# Shaping a nanobody against Helicobacter HypA

The target is the hydrogenase maturation factor HypA from Helicobacter: MHEYSVVTALLEQCDHYALESSAREIERVVVGIGEHSGIESALLQSAFETFKEESIYAKHAHLEIQIQPIMLACSSCGTSSTPEEQSYATCPKCASKSVRITQGRDMLLLRLEMLE

The starting nanobody, numbered sequentially along its chain: QVQLQESGGGLVQAGGSLRLSCAASGRISIISIMGWFRQAPGKEREFVAAILWLVGITYDADSVKGRFAISRDNAKNTVYLQMNSLKPEDTAVYYCAAAKDFYDPSNPAEYDYWGQGTQVTVSS

Here is the predicted structure of the unmutated complex.
Amino acid sequence: MHEYSVVTALLEQCDHYALESSAREIERVVVGIGEHSGIESALLQSAFETFKEESIYAKHAHLEIQIQPIMLACSSCGTSSTPEEQSYATCPKCASKSVRITQGRDMLLLRLEMLE
Amino acid sequence: QVQLQESGGGLVQAGGSLRLSCAASGRISIISIMGWFRQAPGKEREFVAAILWLVGITYDADSVKGRFAISRDNAKNTVYLQMNSLKPEDTAVYYCAAAKDFYDPSNPAEYDYWGQGTQVTVSS
């Protein structure tokens, strides 16, 4: 399962940060999931609840998932915006075709709330 | 509760460089993203750059892409803005900001904590 492998990597990363910070425990793991990342939030949550039992620092942690939108940057007007009508090629504000996607396709570890 | 303190502003000739610093204190673990905004007289506050605090992924405004670089030092709880190839239009007060949640790094309304600002003046 893709979410299975993702959670295993996430928890290893969490343990690394907790050790580096000399934390006793992780209370909350906050992740951003891009709306076009291919990751199913419910499956990720279920996998986390299963695998956190193996973690030194995250055994009792809560996973918080924040859905991250697709964002466009327009080089013509300088605006950052969400796409309209699933159009990823046109700036919603000035109609320029000089746009690029700047977020919404990845999973991101946003923060760890730790107990010292 | 998070406090932010900027430093490193000043007067510099066009084409020159400056590095801004933003020291964060307080409950840093609740912060997902830190960023820089700037405001010239008579203009709206505009996005410059942001960095995801934990993993170091960056976001830049197109107007500064290739000239400015945001970075952080987690051990010092400090974010930097390296500004190269400075132009007179970069003249502004630069503000450090931090947010608990990440949605649109370029929207100042989404930032919860702000520094007092540091002046950057670029002369011809």

All structures and binding effects described here are predicted by computer, and none has been measured.

## The CDR1 and CDR3 edges

The first mutant combines S29N in CDR1 with S106L in CDR3. The binder's S29 only grazes target R111, L112 and E113, and its S106 grazes target S80. In this model, the pair appears to leave the nanobody better at binding. Leucine settles against S80, while asparagine extends its light touch to target M114. The added packing may explain the gain, though neither mutation is tested alone. This becomes the working design.

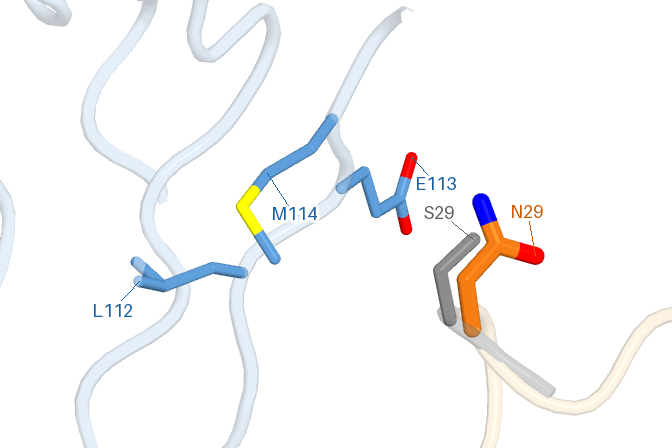
S29N near target L112, E113 and M114, with the old side chain gray, the new one orange and target residues blue. Here and below, any dashes link polar atoms that lie close in one sampled model; only those that persist from model to model count as bonds in the text.

## CDR2 and the patch around target Y17

Next come I30E, V55W, K100R and D104T. On the target, I30 brushes R111, V55 rests on Y17 and L109, K100 lies along R111, and D104 touches M71 and hydrogen-bonds to S80. My guess from the prediction is that the set greatly weakens binding. Tryptophan reaches more of the target, including Q13, but the pose shifts, and both the S80 bond and position 100's packing against R111 disappear. The large ring may be hard to accommodate.

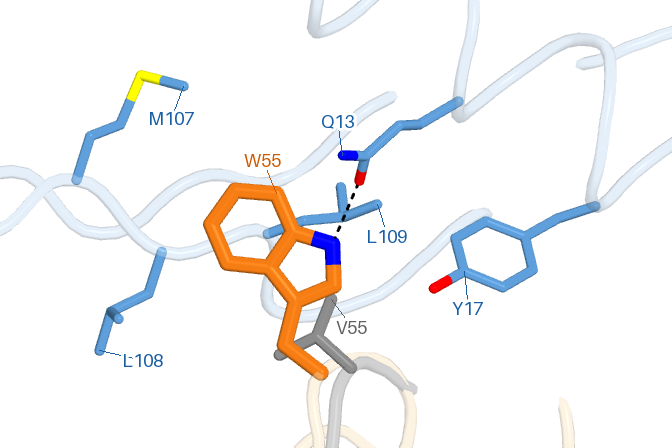
V55W with target Q13, Y17, M107, L108 and L109.

V55K and D104Y again replace the valine on target Y17 and L109 and the aspartate bonded to target S80. Their predicted effect on the target: probable impairment. Lysine hydrogen-bonds to target Q13 but gives up the hydrophobic contacts. Tyrosine lies against target P69 and M71 without the S80 bond, and framework D62 loses its salt bridge to target R100. The new contacts apparently fail to cover these losses.

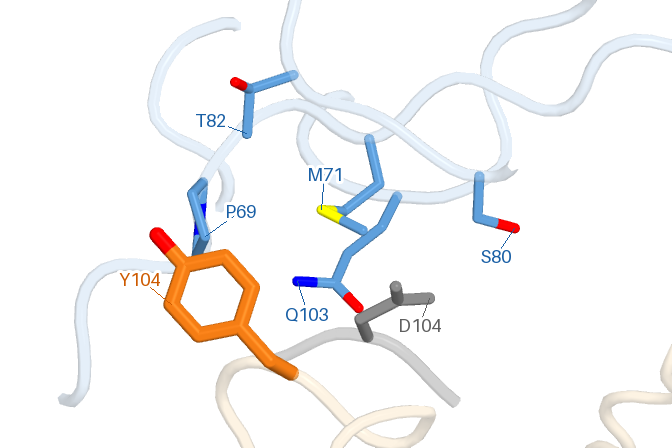
D104Y with target P69, M71, S80, T82 and Q103.

L52F and V55S alter the binder residues resting on target L108 and on target Y17 and L109, respectively. In this model, they appear to leave the nanobody much worse at binding. Phenylalanine still meets L108, but serine hardly reaches the surface. A small polar group probably leaves the patch uncovered, although the larger ring at 52 could share the blame.

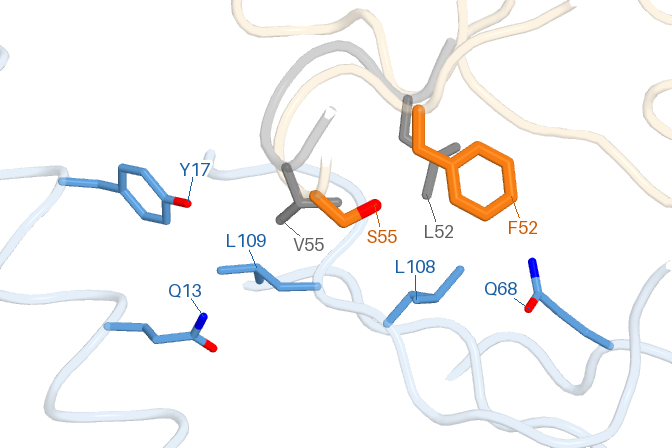
V55S and L52F with target Q13, Y17, Q68, L108 and L109.

N29S restores serine where asparagine skims target R111 through M114, while V55E replaces the valine on target Y17 and L109. My guess is that the pair weakens modelled binding. Glutamate touches L109 and hydrogen-bonds to its backbone, but no longer covers Y17. A charged group seems a poor substitute for hydrocarbon here.

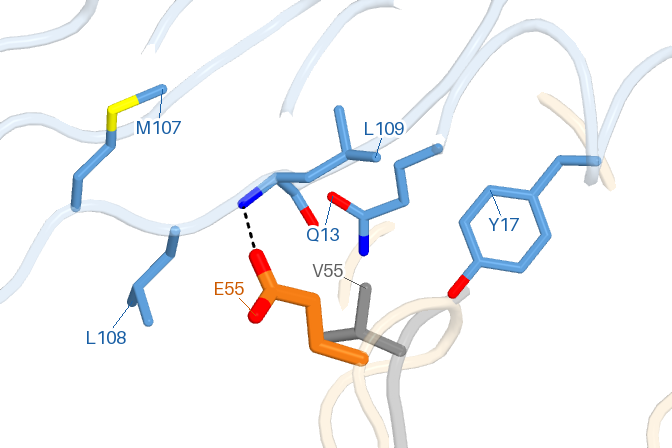
V55E with target Q13, Y17, M107, L108 and L109.

Another CDR2 mutant carries L54K and Y59N. L54 nestles among target Y17, L109, R111 and L112, whereas Y59 skims target T102, Q103 and L108. The predicted effect: probable severe impairment. No reliable binding pose emerges, so new contacts cannot be read. Putting a positive charge among hydrophobic residues and beside an arginine is a plausible cause.

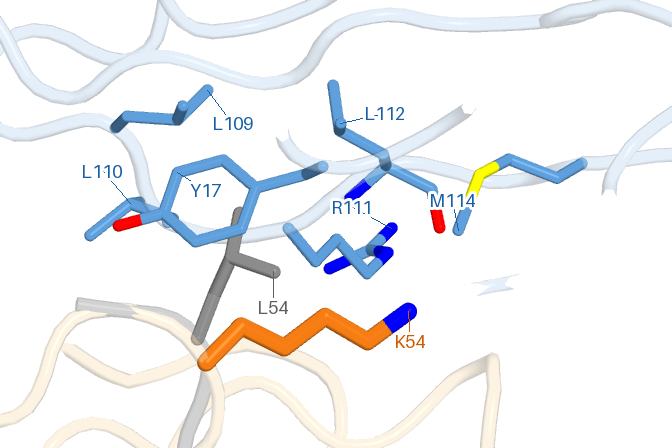
L54K, overlaid on the earlier design's pose, with target Y17, L109, R111 and L112.

## CDR3 and its neighbors

D101E, Y103W, D104T and L106F remodel CDR3. D101 hydrogen-bonds to target Q66 and forms a salt bridge with target R111. Y103 rests on target P69, D104 meets target M71 and S80, and L106 also leans on S80. In this model, the changes appear to leave the nanobody worse at binding. The new rings find surface to cover, but glutamate loses the salt bridge and Q66 bond, and threonine loses the hydrogen bond to S80. These polar links may depend on aspartate's precise reach.

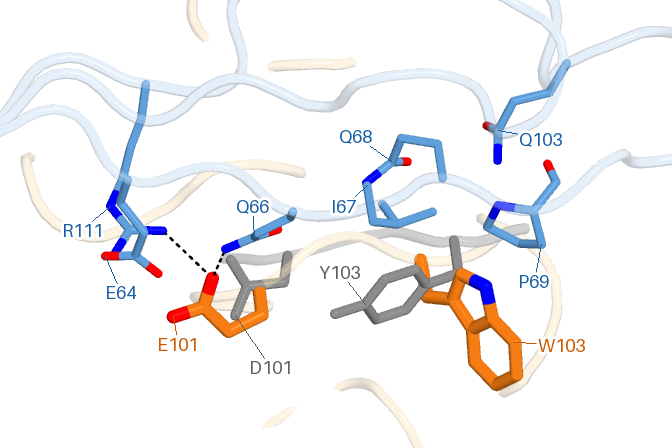
Y103W and D101E with target E64, Q66, Q68, P69, Q103 and R111.

I30Q, V55I, I57V and Y103D span all three loops. I30 and I57 lightly touch target R111 and L108, respectively, and V55 sits on target Y17 and L109. Y103 meets target P69 and makes a backbone hydrogen bond with target Q103. Going by the prediction, my guess is that this set strengthens binding.

Isoleucine and aspartate preserve their predecessors' contacts, glutamine also brushes target E113, and V57 makes no lasting contact. Isoleucine's extra carbon may fill the patch better, but the contacts don't clearly explain the gain. All four mutations pass into the working design.

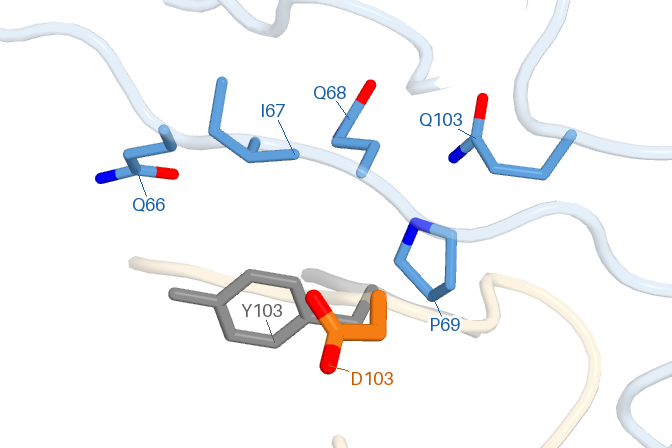
Y103D with target Q66, I67, Q68, P69 and Q103.

Now I31V, I55V, D101T and D104A trim the side chains. On the target, I31 grazes R111, I55 covers Y17 and L109, D101 links to Q66 and R111, and D104 meets M71 and S80. The predicted effect: probable major impairment. V55 keeps only Y17, threonine loses the salt bridge and Q66 bond, and alanine cannot bond to S80. The losses likely add up.

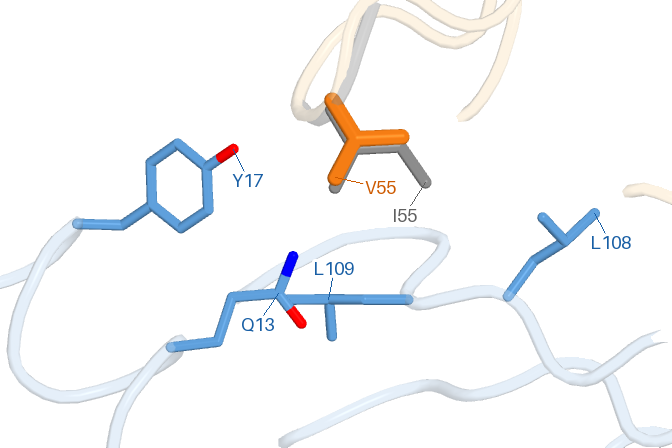
I55V with target Q13, Y17, L108 and L109.

## CDR1 and CDR2 along the target's last strand

This mutant carries N29Y, S32T, L54E and I55W. N29 skims the strand's end, S32 touches target L110 and hydrogen-bonds to target R111, and L54 and I55 share target Y17 and L109. In this model, the combination appears to leave the nanobody far worse at binding. Its placement becomes uncertain. Charge at 54 and bulk at 55 are both reasonable suspects.

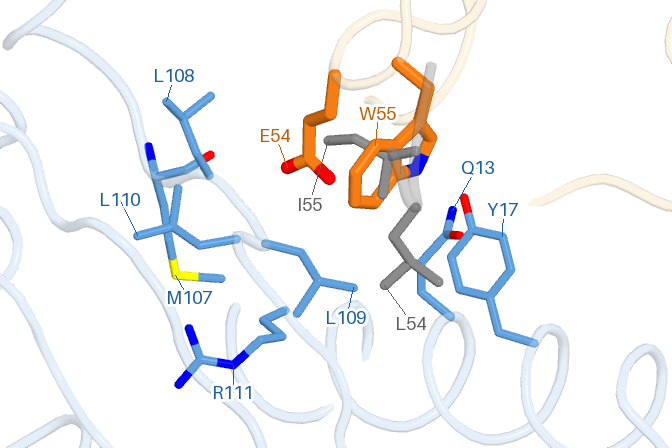
I55W and L54E with target Q13, Y17, L108, L109 and R111.

N29S accompanies L52M, changing a light contact with target R111 through M114 and the leucine against target L108 and L110. My guess is that predicted binding weakens sharply. The model finds no dependable pose. Earlier designs docked with serine at 29, which hints that flexible methionine replaces branched leucine poorly, though the mutations could act together.

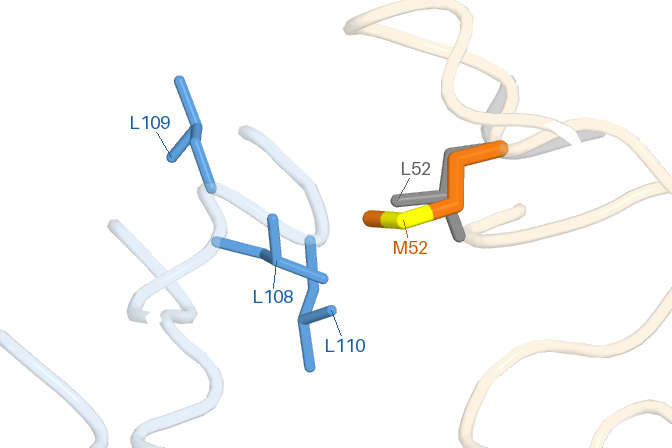
L52M with target L108, L109 and L110.

L54F, Y59H, D101Y and D103G come next. L54 occupies the patch around target Y17, Y59 brushes target T102, Q103 and L108, D101 pairs with target R111, and D103 rests on target P69. The predicted effect: probable severe impairment. Again the pose is unresolved. Phenylalanine may crowd the patch, and tyrosine cannot form a salt bridge, but neither explanation is isolated.

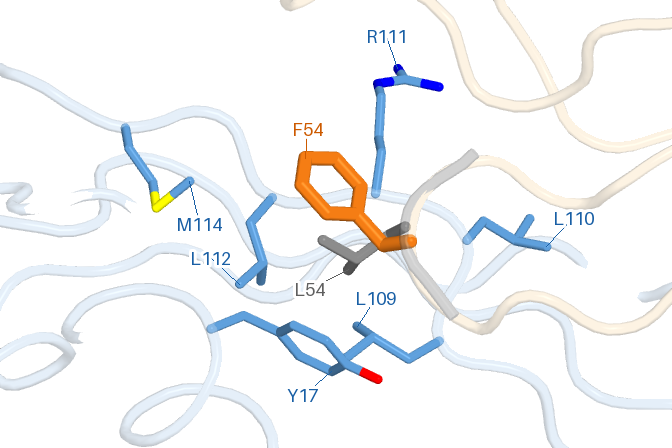
L54F, overlaid on the earlier design's pose, with target Y17, L109, R111 and L112.

## Polar contacts across the loops

I31V and D104S shorten residues that graze target R111 and meet target M71 and S80, respectively. In this model, they appear to leave the nanobody worse at binding. Both keep their contacts, including the S80 hydrogen bond. However, binder F102 loses its backbone bond to target Q68, and binder L106 leaves target T102, suggesting a subtle change in how CDR3 sits.

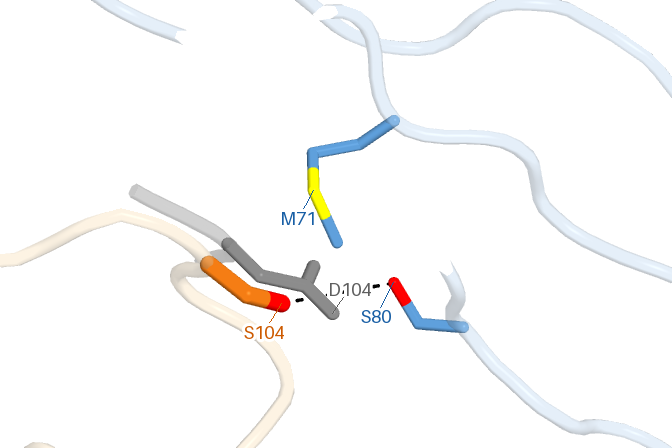
D104S with target M71 and S80.

I55D, D101E, D103L and D104S follow. On the target, the old residues meet Y17 and L109, Q66 and R111, P69, and M71 and S80, in that order. My guess is that the set greatly weakens computed binding. D55 and S104 make only glancing contact, leucine leaves P69, and glutamate again misses the salt bridge and Q66 bond. Both hydrophobic and polar anchors seem to suffer.

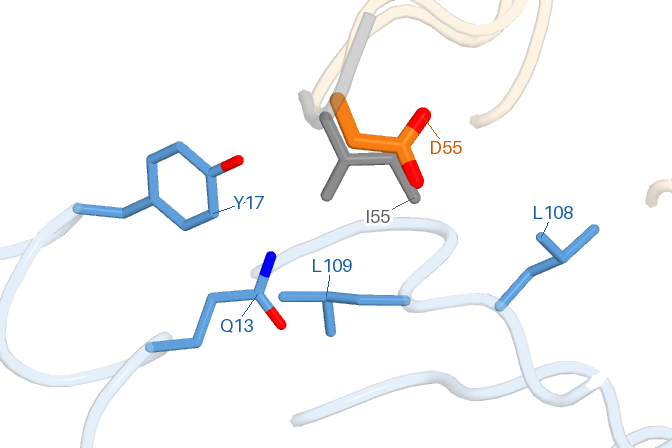
I55D with target Q13, Y17, L108 and L109.

S32A and I55T replace the serine bonded to target R111 and the isoleucine on target Y17 and L109. The predicted effect: probable impairment. Alanine retains its contact with target L110 but has no hydroxyl for the bond, while threonine holds only L109. Binder K100 also stops leaning on R111. Any of these losses could contribute.

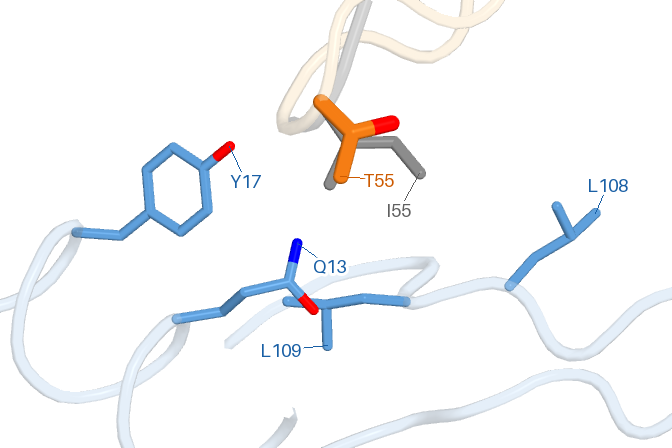
I55T with target Q13, Y17, L108 and L109.

S32N and L106I change the serine beside target L110 and R111 and the leucine against target S80 and T102. In this model, the pair appears to leave the nanobody much worse at binding. No convincing pose remains. Asparagine may be too large for serine's spot, or isoleucine's different branching may disturb CDR3.

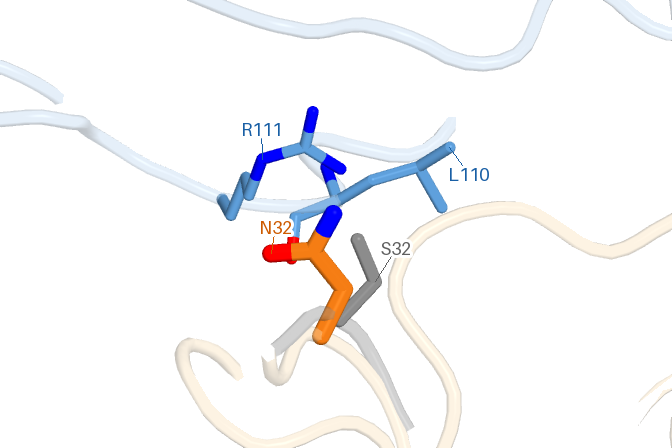
S32N, overlaid on the earlier design's pose, with target L110 and R111.

## What HypA wants from a binder

The best design carries S29N, I30Q, V55I, I57V, Y103D and S106L. It is predicted to bind far better than the start, with a confidently modelled interface.

Its sequence is: QVQLQESGGGLVQAGGSLRLSCAASGRINQISIMGWFRQAPGKEREFVAAILWLIGVTYDADSVKGRFAISRDNAKNTVYLQMNSLKPEDTAVYYCAAAKDFDDPLNPAEYDYWGQGTQVTVSS

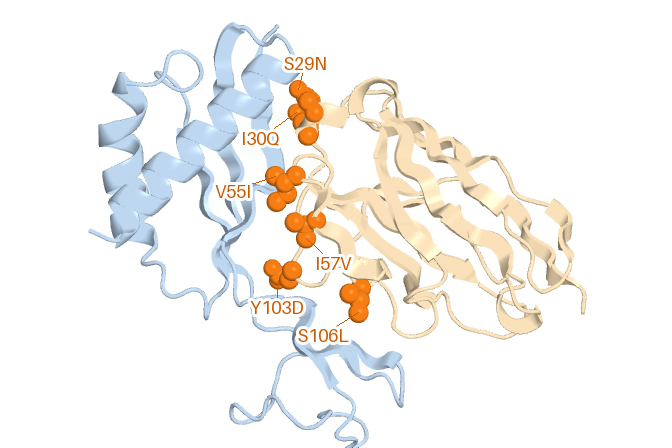
The final complex, with HypA pale blue, the nanobody pale orange and side chains that differ from the start as orange spheres.

The predictions favor medium-sized, branched hydrophobic residues in CDR2: L52 against target L108 and L110, and L54 and I55 over target Y17 and L109. They also favor short polar side chains, with S32 and D101 engaging target R111, D101 also bonding to target Q66, and D104 bonding to target S80. Binder L106 adds packing nearby, framework D62 pairs with target R100, and backbone hydrogen bonds at binder positions 100, 102 and 103 help seat CDR3.

Position 103 appears not to need a ring, and the lightly touching positions 29, 30 and 57 seem to allow some change. The predictions argue against charged, polar or aromatic replacements at 54 and 55, and against swapping L52, S32, D101 or D104 even for close relatives. Because every mutant combines mutations, these preferences remain inferences about individual positions.